Client: The target is an integrase-like protein from Sphingobacteriaceae, possibly one domain of it: MRTNINLLFYLKKRSTYKNGPVAIYLRFTVDGQRAEASTGKTCDPSRWNTQADRAIGTKEDARTLNSYLDTLQAKAQEIHRWMTANDEMVTAESLKNRFIYW

My starting minibinder is: MTLEEIAEEVGREAVSRGLELMEQLRFAKERFRERMEELRRSGEAEGVTREDENELFFTFVINALVSADLEEKARQ

Predicted structure:
């Protein structure tokens, strides 16, 4: 059993939101600390299942988006396992930064 | 080409080269840096903050990794 992380996809509405697709963000939570980054994808709030943190429906557009999110989640967990195997400290920020490490 | 399209090609190229996950990350990072340098030279990156660039980079890397996963599955 590795250090537990939580990954959550959510729609980040701006205070100026009126209608239309909203950016999907990935939130990394480790030991109560949070970090987040844009997934580069959007979804209309009426087509989003917050409880499942995925798009609603089985049509091609929902399946494609959900497959993208599934892959992103799997890759993030793989990076977490790599960091653990290499004795790197895992925090929400360090996990996020491993994707954007310069 | 858009950053998304370039990232997708990077993912397919990474698979063609037989790169593992952390190598794929490094490859994508290098290609993003190259593209950003091109955009800076052409003036197309004016006004891009460091925070903006980090978000673009995160999205680019993720798109590349997803593309690599799809390419690996297509080759099986």
């Amino acid at each position: 059993m590795r250090t537990n992380i939580n990954l959550l996809f959510y729609l980040k509405k701006r205070s100026t939101y009126k209608n239309g697709p909203v950016a999907i963000y990935l939130r990394f939570t480790v030991d109560g600390q949070r970090a987040e980054a844009s997934t580069g994808k959007t979804c209309d709030p009426s087509r989003w299942n917050t409880q499942a943190d995925r798009a609603i429906g089985t049509k091609e557009d929902a399946r494609t988006l959900n497959s993208y999110l599934d892959t992103l989640q799997a890759k993030a967990q793989e990076i977490h396992r790599w960091m653990t195997a290499n004795d790197e400290m895992v925090t929400a920020e360090s996990l996020k930064n491993r994707f954007i490490y310069w | 080409m858009t950053l998304e399209e370039i990232a997708e090609e990077v993912g397919r190229e990474a698979v063609s080269r037989g790169l593992e996950l952390m190598e794929q990350l490094r490859f994508a990072k290098e290609r993003f840096r190259e593209r950003m340098e091109e955009l800076r030279r052409s003036g197309e990156a004016e006004g891009v903050t460091r925070e903006d660039e980090n978000e673009l980079f995160f999205t680019f890397v993720i798109n590349a990794l997803v593309s690599a996963d799809l390419e690996e599955k297509a080759r099986q």

Consultant: All structures and binding effects here are computed, with no experimental measurements behind them.

Client: What happens with p.Thr59Ala and p.Asp69Glu in the binder's third helix?

Consultant: The variant underperforms badly in silico, and its position on the target is uncertain. Binder Thr59 only grazes target Thr39 and Gly40, whereas Asp69 rests against target Thr71 and forms a salt bridge with target Lys75. Glutamate keeps the charge, but its extra methylene may misplace it.

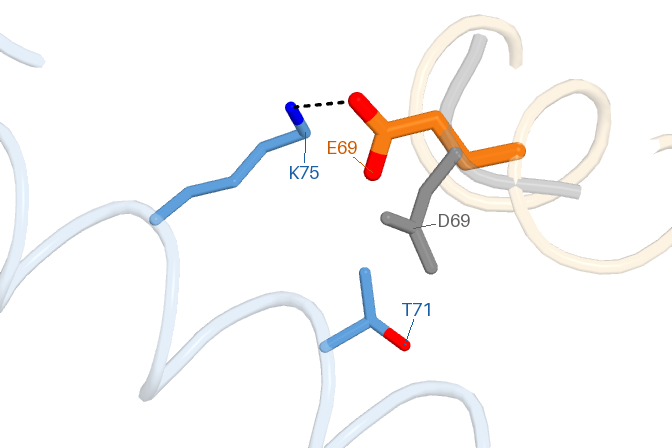
p.Asp69Glu beside target Thr71 and Lys75, with the old side chain gray, the new one orange and target residues blue. Each close-up shows one of several predicted models, with close polar atoms joined by dashes; the text follows the consensus of the predictions, so the two can differ.

Client: How about p.Glu4Gln with p.Arg50Ser?

Consultant: This is a poorer predicted binder than the starting design, with no reliable placement. Binder Glu4, in the first helix, has no consistent partner, but Arg50, in the third, lies against target Trp102. Serine may be too short to cover that ring.

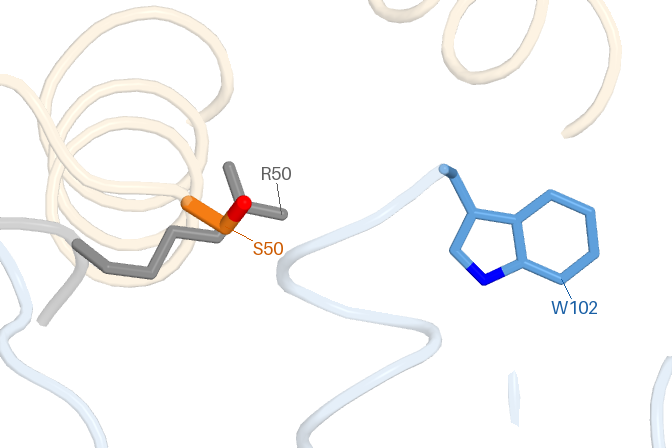
p.Arg50Ser with target Trp102.

Client: And p.Phe32Tyr, p.Glu55Lys and p.Leu65Phe?

Consultant: They are predicted to impair binding severely, leaving the pose unresolved. Binder Phe32, in the second helix, meets target Trp102. In the third, Glu55 brushes target Tyr25 and Leu65 leans on target Lys75. An added hydroxyl, a reversed charge or a bulky ring could each be responsible.

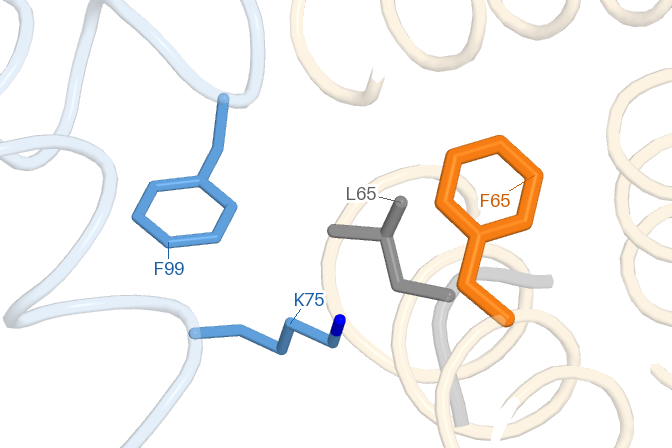
p.Leu65Phe overlaid on the earlier pose, with target Lys75 and Phe99.

Client: What do p.Leu25Asn and p.Ile62Glu do?

Consultant: The pair is predicted to be very harmful, and no dependable complex emerges. Binder Leu25 contacts target Ile79, while Ile62 sits against target Tyr68, Leu72 and Phe99. Polar groups on these largely hydrophobic surfaces would probably shed water without finding compensating partners.

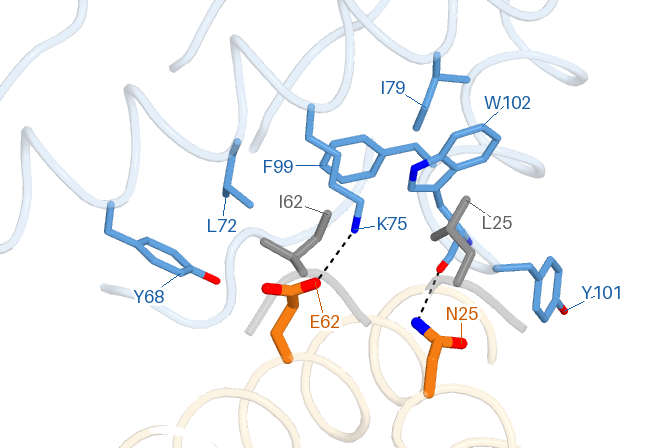
p.Ile62Glu and p.Leu25Asn near target Tyr68, Leu72, Ile79 and Phe99.

Client: Suppose the binder carries p.Arg50Val and p.Asn63Trp?

Consultant: It becomes a much poorer predicted binder, without a trustworthy pose. Valine has less reach toward target Trp102 than arginine. Binder Asn63 hydrogen-bonds to target Tyr68, and a large indole may crowd that spot.

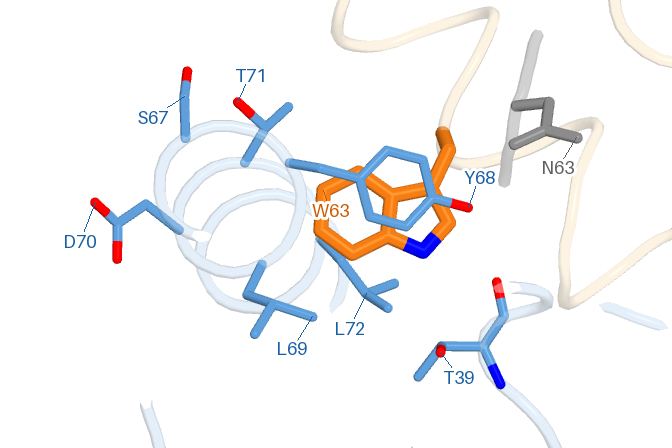
p.Asn63Trp overlaid on the earlier pose, near target Thr39, Tyr68 and Leu72.

Client: What about p.Glu4Lys, p.Leu21Met and p.Arg50Lys?

Consultant: That combination underperforms in silico, and its docking is doubtful. Binder Leu21, in the second helix, touches target Glu78 and Ile79, where flexible methionine may sit less snugly. Lysine lacks the flat guanidinium that arginine can lay on target Trp102. The charge reversal at binder position 4 could also matter.

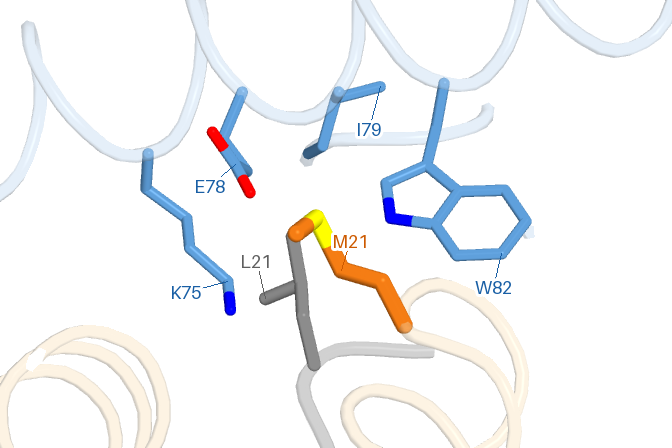
p.Leu21Met near target Glu78, Ile79 and Trp82.

Client: How do p.Met22Trp, p.Glu55Tyr and p.Leu65Asp fare?

Consultant: Predicted binding is greatly impaired, with no settled arrangement. Binder Met22 fits against target Trp82 and Arg98, perhaps leaving too little room for tryptophan. Tyrosine adds bulk near target Tyr25. Aspartate might attract target Lys75, but gives up leucine's nonpolar contact with it.

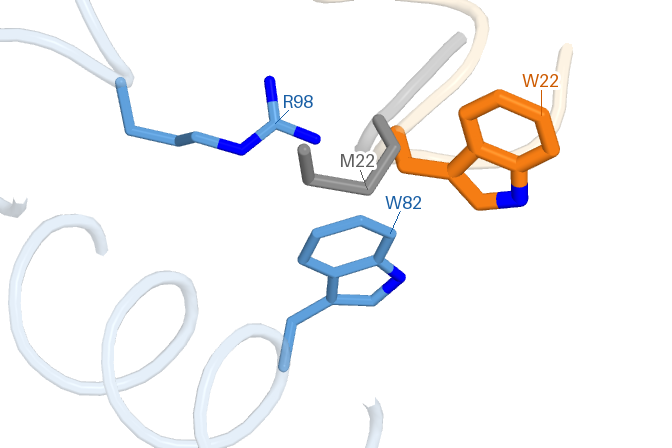
p.Met22Trp overlaid on the earlier pose, with target Trp82 and Arg98.

Client: And p.Lys29Gln, p.Asn54Glu and p.Phe57Ala?

Consultant: This variant far outperforms the start in silico and becomes the working design. Binder Lys29, in the second helix, hydrogen-bonds to the target backbone at Arg98 and Tyr101. Gln29 keeps those bonds, adds the backbone of target Phe99 and Trp102, and nestles along that stretch. An amide both donates and accepts hydrogen bonds, which plausibly suits exposed backbone.

Binder Glu54 retains contact with target Ile100 and hydrogen-bonds to target Tyr101, where Asn54 bonded to target Trp102. Binder Phe57 covers target Phe99, Ile100 and Trp102, while Ala57 only skims Ile100. Removing the ring may let the target's tail settle differently: binder Arg26 now reaches target Trp102, and binder Val61 target Phe99. Binder Glu55 also gains target Ser38. No single mutation can be credited.

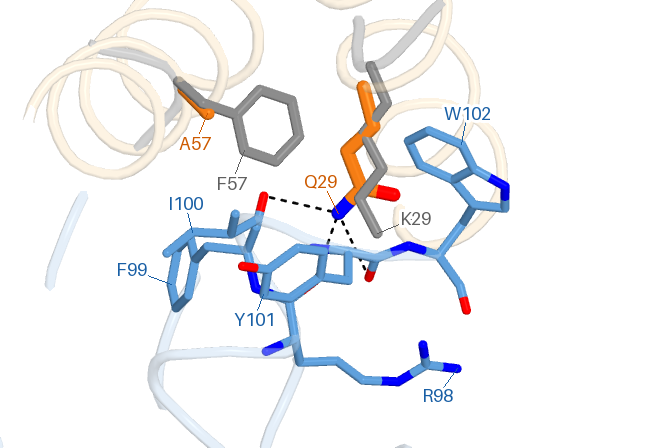
p.Lys29Gln and p.Phe57Ala with target Arg98 through Trp102.

Client: From there, what do p.Gln29Lys, p.Ile62Ala and p.Asp69Glu do?

Consultant: Against the working design, they are predicted to be very harmful, and the pose becomes unreliable. Lysine cannot accept hydrogen bonds from the target backbone as Gln29 can. Alanine shrinks the side chain facing target Tyr68 and Leu72, and glutamate lengthens the partner of target Lys75. Their effects cannot be separated.

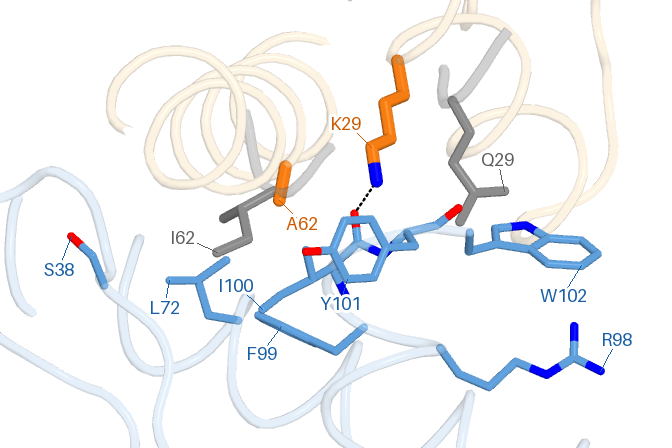
p.Gln29Lys and p.Ile62Ala with target Leu72 and Arg98 through Trp102.

Client: What if p.Asp69Glu is paired with p.Glu30Arg?

Consultant: The variant heavily underperforms in silico and has no clear placement. Binder Glu30 lacks a stable target contact, so suspicion falls on the salt bridge to target Lys75. Still, reversing a surface charge could affect the binder itself.

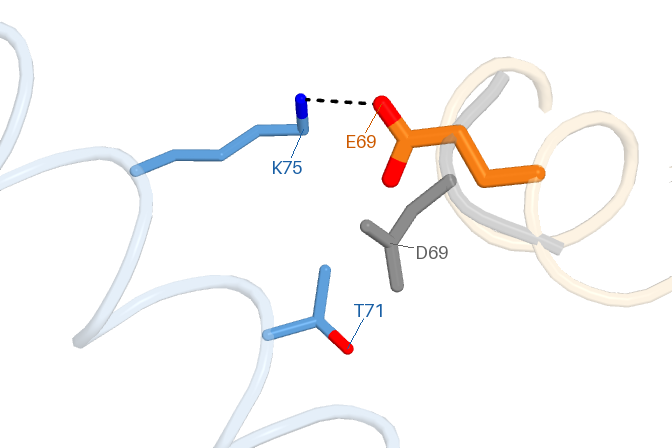
p.Asp69Glu with target Thr71 and Lys75.

Client: And p.Gln29Lys with p.Asn63Ala?

Consultant: This is a far poorer predicted binder, its pose in doubt. Both mutations threaten hydrogen bonds: those from binder Gln29 to the target's tail, and that from binder Asn63 to target Tyr68.

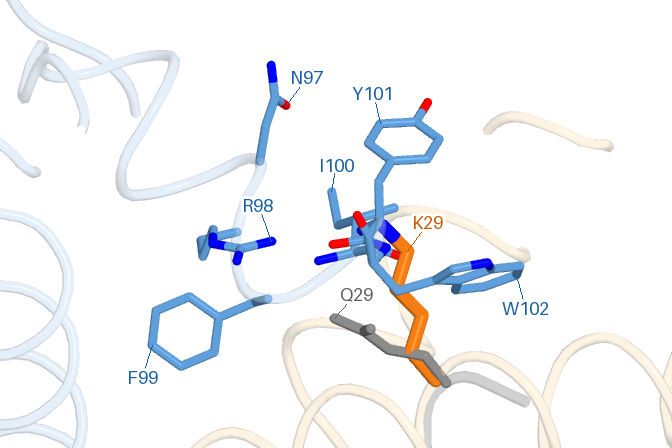
p.Gln29Lys overlaid on the earlier pose, with target Asn97 through Trp102.

Client: How about p.Glu55Arg, p.Ile62Gln and p.Val66Ala?

Consultant: Together they are predicted to impair binding sharply, and no convincing complex forms. Arginine reverses the charge beside target Ser38, and glutamine puts a polar group against target Tyr68 and Leu72. Alanine probably covers target Tyr68 and Thr71 less well than binder Val66.

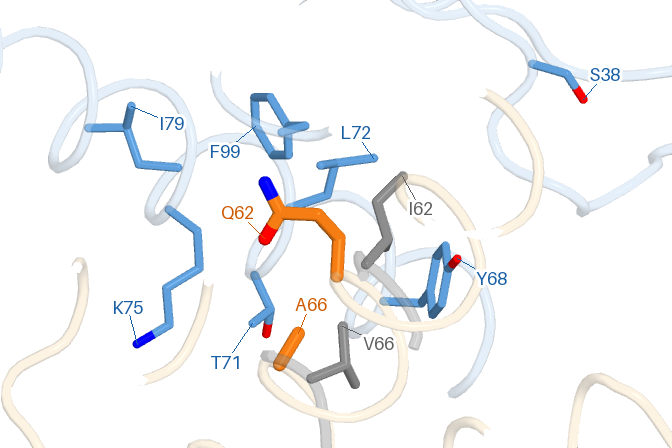
p.Ile62Gln and p.Val66Ala overlaid on the earlier pose, near target Tyr68, Thr71 and Leu72.

Client: What comes of p.Arg33Lys, p.Glu54Ala and p.Phe58Tyr?

Consultant: The set is predicted to be highly harmful, with uncertain docking. Binder Arg33 has no lasting partner, but alanine removes the group on Glu54 that bonds to target Tyr101. Binder Phe58 sits among target Phe28, Ala37, Phe99 and Ile100, a nonpolar pocket that may not accommodate a hydroxyl.

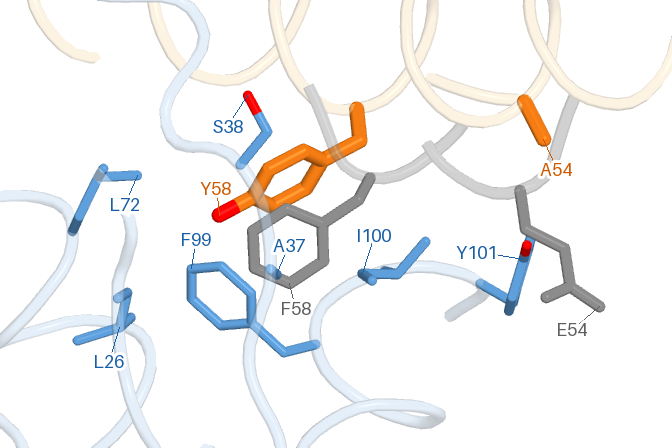
p.Phe58Tyr and p.Glu54Ala near target Ala37, Phe99, Ile100 and Tyr101.

Client: And p.Arg33Leu, p.Glu54Asp and p.Asp69Glu?

Consultant: The variant underperforms by a wide margin in silico, without a credible pose. Binder position 33 lies outside the steady contacts, and both acids keep their charge, so length may be the issue. Binder Asp54 could fall short of target Tyr101, while binder Glu69 could overshoot target Lys75.

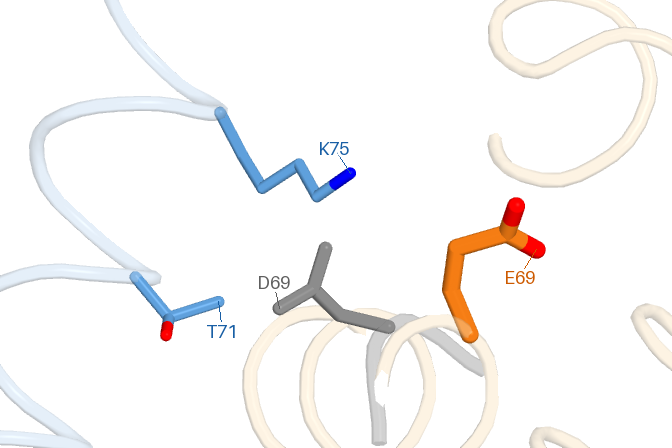
p.Asp69Glu overlaid on the earlier pose, with target Thr71 and Lys75.

Client: What about p.Thr59Ala with p.Ile62Ala?

Consultant: The pair is predicted to improve binding and is carried into the working design. Binder Ala59 lightly touches target Ser38 through Gly40, as threonine does, and now target Tyr68 too. Binder Ala62 keeps target Leu72 but loses Tyr68. Meanwhile, binder Val66 gains target Leu72, binder Leu25 gains target Phe99, and binder Asn63 now bonds to target Tyr68 through its own backbone.

Smaller side chains may let the third helix sit closer. Each mutation appeared earlier in an underperforming variant containing p.Asp69Glu, which adds to the suspicion of that change without isolating it.

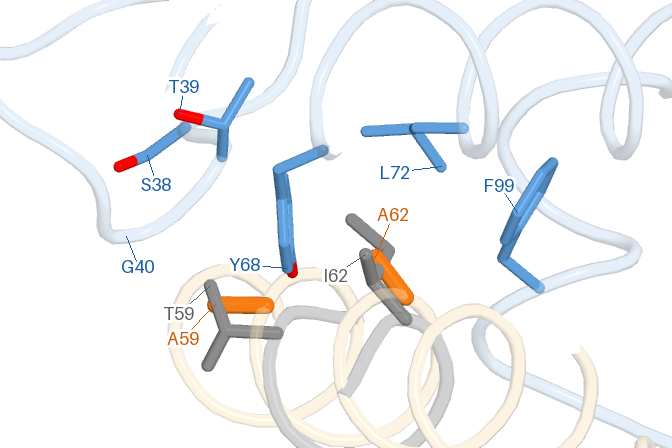
p.Ile62Ala and p.Thr59Ala near target Ser38 through Gly40, Tyr68 and Leu72.

Client: On that background, how do p.Leu21Arg and p.Leu65Val fare?

Consultant: They make a much poorer predicted binder that cannot be placed reliably. Binder Leu21 rests on target Glu78, and any attraction arginine offers evidently does not rescue the pair. Binder Leu65 spans target Lys75 and Phe99, where valine is shorter and less favorable in a helix.

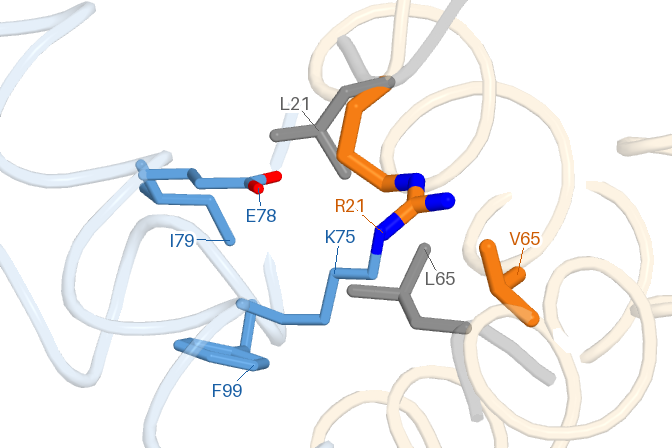
p.Leu65Val and p.Leu21Arg overlaid on the earlier pose, with target Lys75, Glu78, Ile79 and Phe99.

Client: And p.Gln29Met, p.Glu55Asn and p.Asn63Met?

Consultant: A large impairment of binding is predicted, with an ambiguous pose. Methionine approximates glutamine's size but lacks the amide that engages the target's tail. Binder Glu55 now hydrogen-bonds to target Tyr25, which asparagine may not reach. Binder Asn63 bonds through its backbone, so its contacts say little about that mutation.

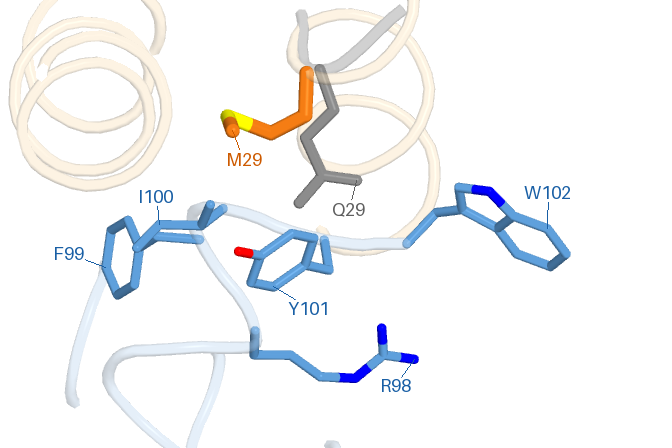
p.Gln29Met overlaid on the earlier pose, with target Arg98 through Trp102.

Client: What do p.Leu21Asn and p.Glu55Ser do?

Consultant: They are predicted to do considerable harm, leaving the docking unclear. Both shorten the binder's reach, probably costing leucine's contact with target Glu78 and glutamate's hydrogen bond to target Tyr25. Both new residues also favor helices less.

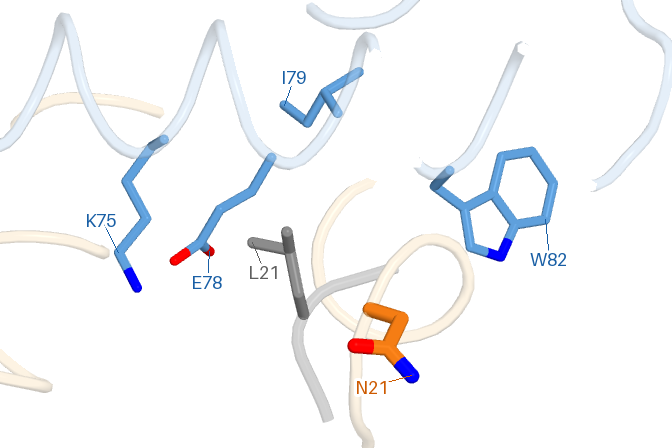
p.Leu21Asn overlaid on the earlier pose, near target Glu78, Ile79 and Trp82.

Client: How about p.Leu25Met, p.Phe58Tyr and p.Val66Ile?

Consultant: This variant markedly underperforms in silico, with no secure pose. Binder Leu25 fits against target Ile79, Arg98 and Phe99, and binder Val66 against target Tyr68, Thr71 and Leu72. Methionine and isoleucine stay hydrophobic but change shape, while tyrosine again brings a hydroxyl toward target Phe28 and Ala37. The fit may be too close for even these modest changes.

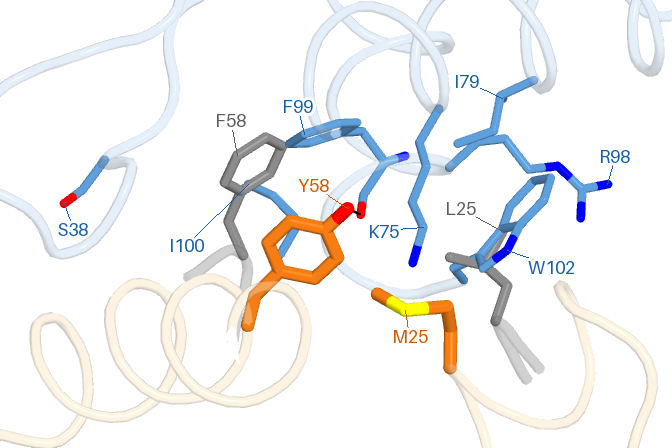
p.Phe58Tyr and p.Leu25Met near target Ile79, Arg98, Phe99 and Ile100.

Client: Which design comes out best overall?

Consultant: The one carrying p.Lys29Gln, p.Asn54Glu, p.Phe57Ala, p.Thr59Ala and p.Ile62Ala. It is a far better predicted binder than the start, with a confidently modelled interface: MTLEEIAEEVGREAVSRGLELMEQLRFAQERFRERMEELRRSGEAEGVTREDEEELAFAFVANALVSADLEEKARQ

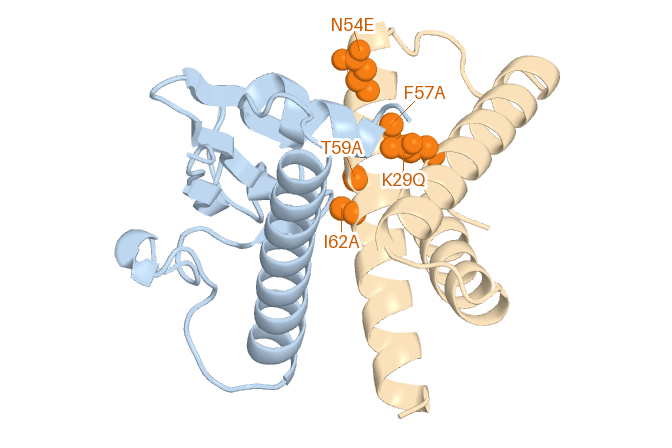
The final complex, with the target pale blue, the binder pale orange and side chains that differ from the start as orange spheres.

Client: What does this target want from a binder?

Consultant: The predictions favor an amide at binder position 29 to hydrogen-bond along the target backbone from Arg98 to Trp102, with binder Glu54 reaching target Tyr101. They favor a hydrophobic core of binder Leu25, Phe58, Val61 and Leu65 around target Phe99, flanked by binder Leu21 on target Glu78, Met22 on target Trp82 and Val66 on target Tyr68 and Leu72. Alanines at binder positions 57, 59 and 62 appear to make room for this fit.

At the edges, binder Asp69 pairs with target Lys75 and binder Glu55 with target Tyr25, and the final model adds a salt bridge from binder Glu4 to target Lys41.

The predictions argue against polar groups in the core, bulkier rings at close contacts, and changes to the length or charge of the acids at binder positions 54, 55 and 69 in the final design. Every variant combines mutations, so these preferences for individual positions remain inferences.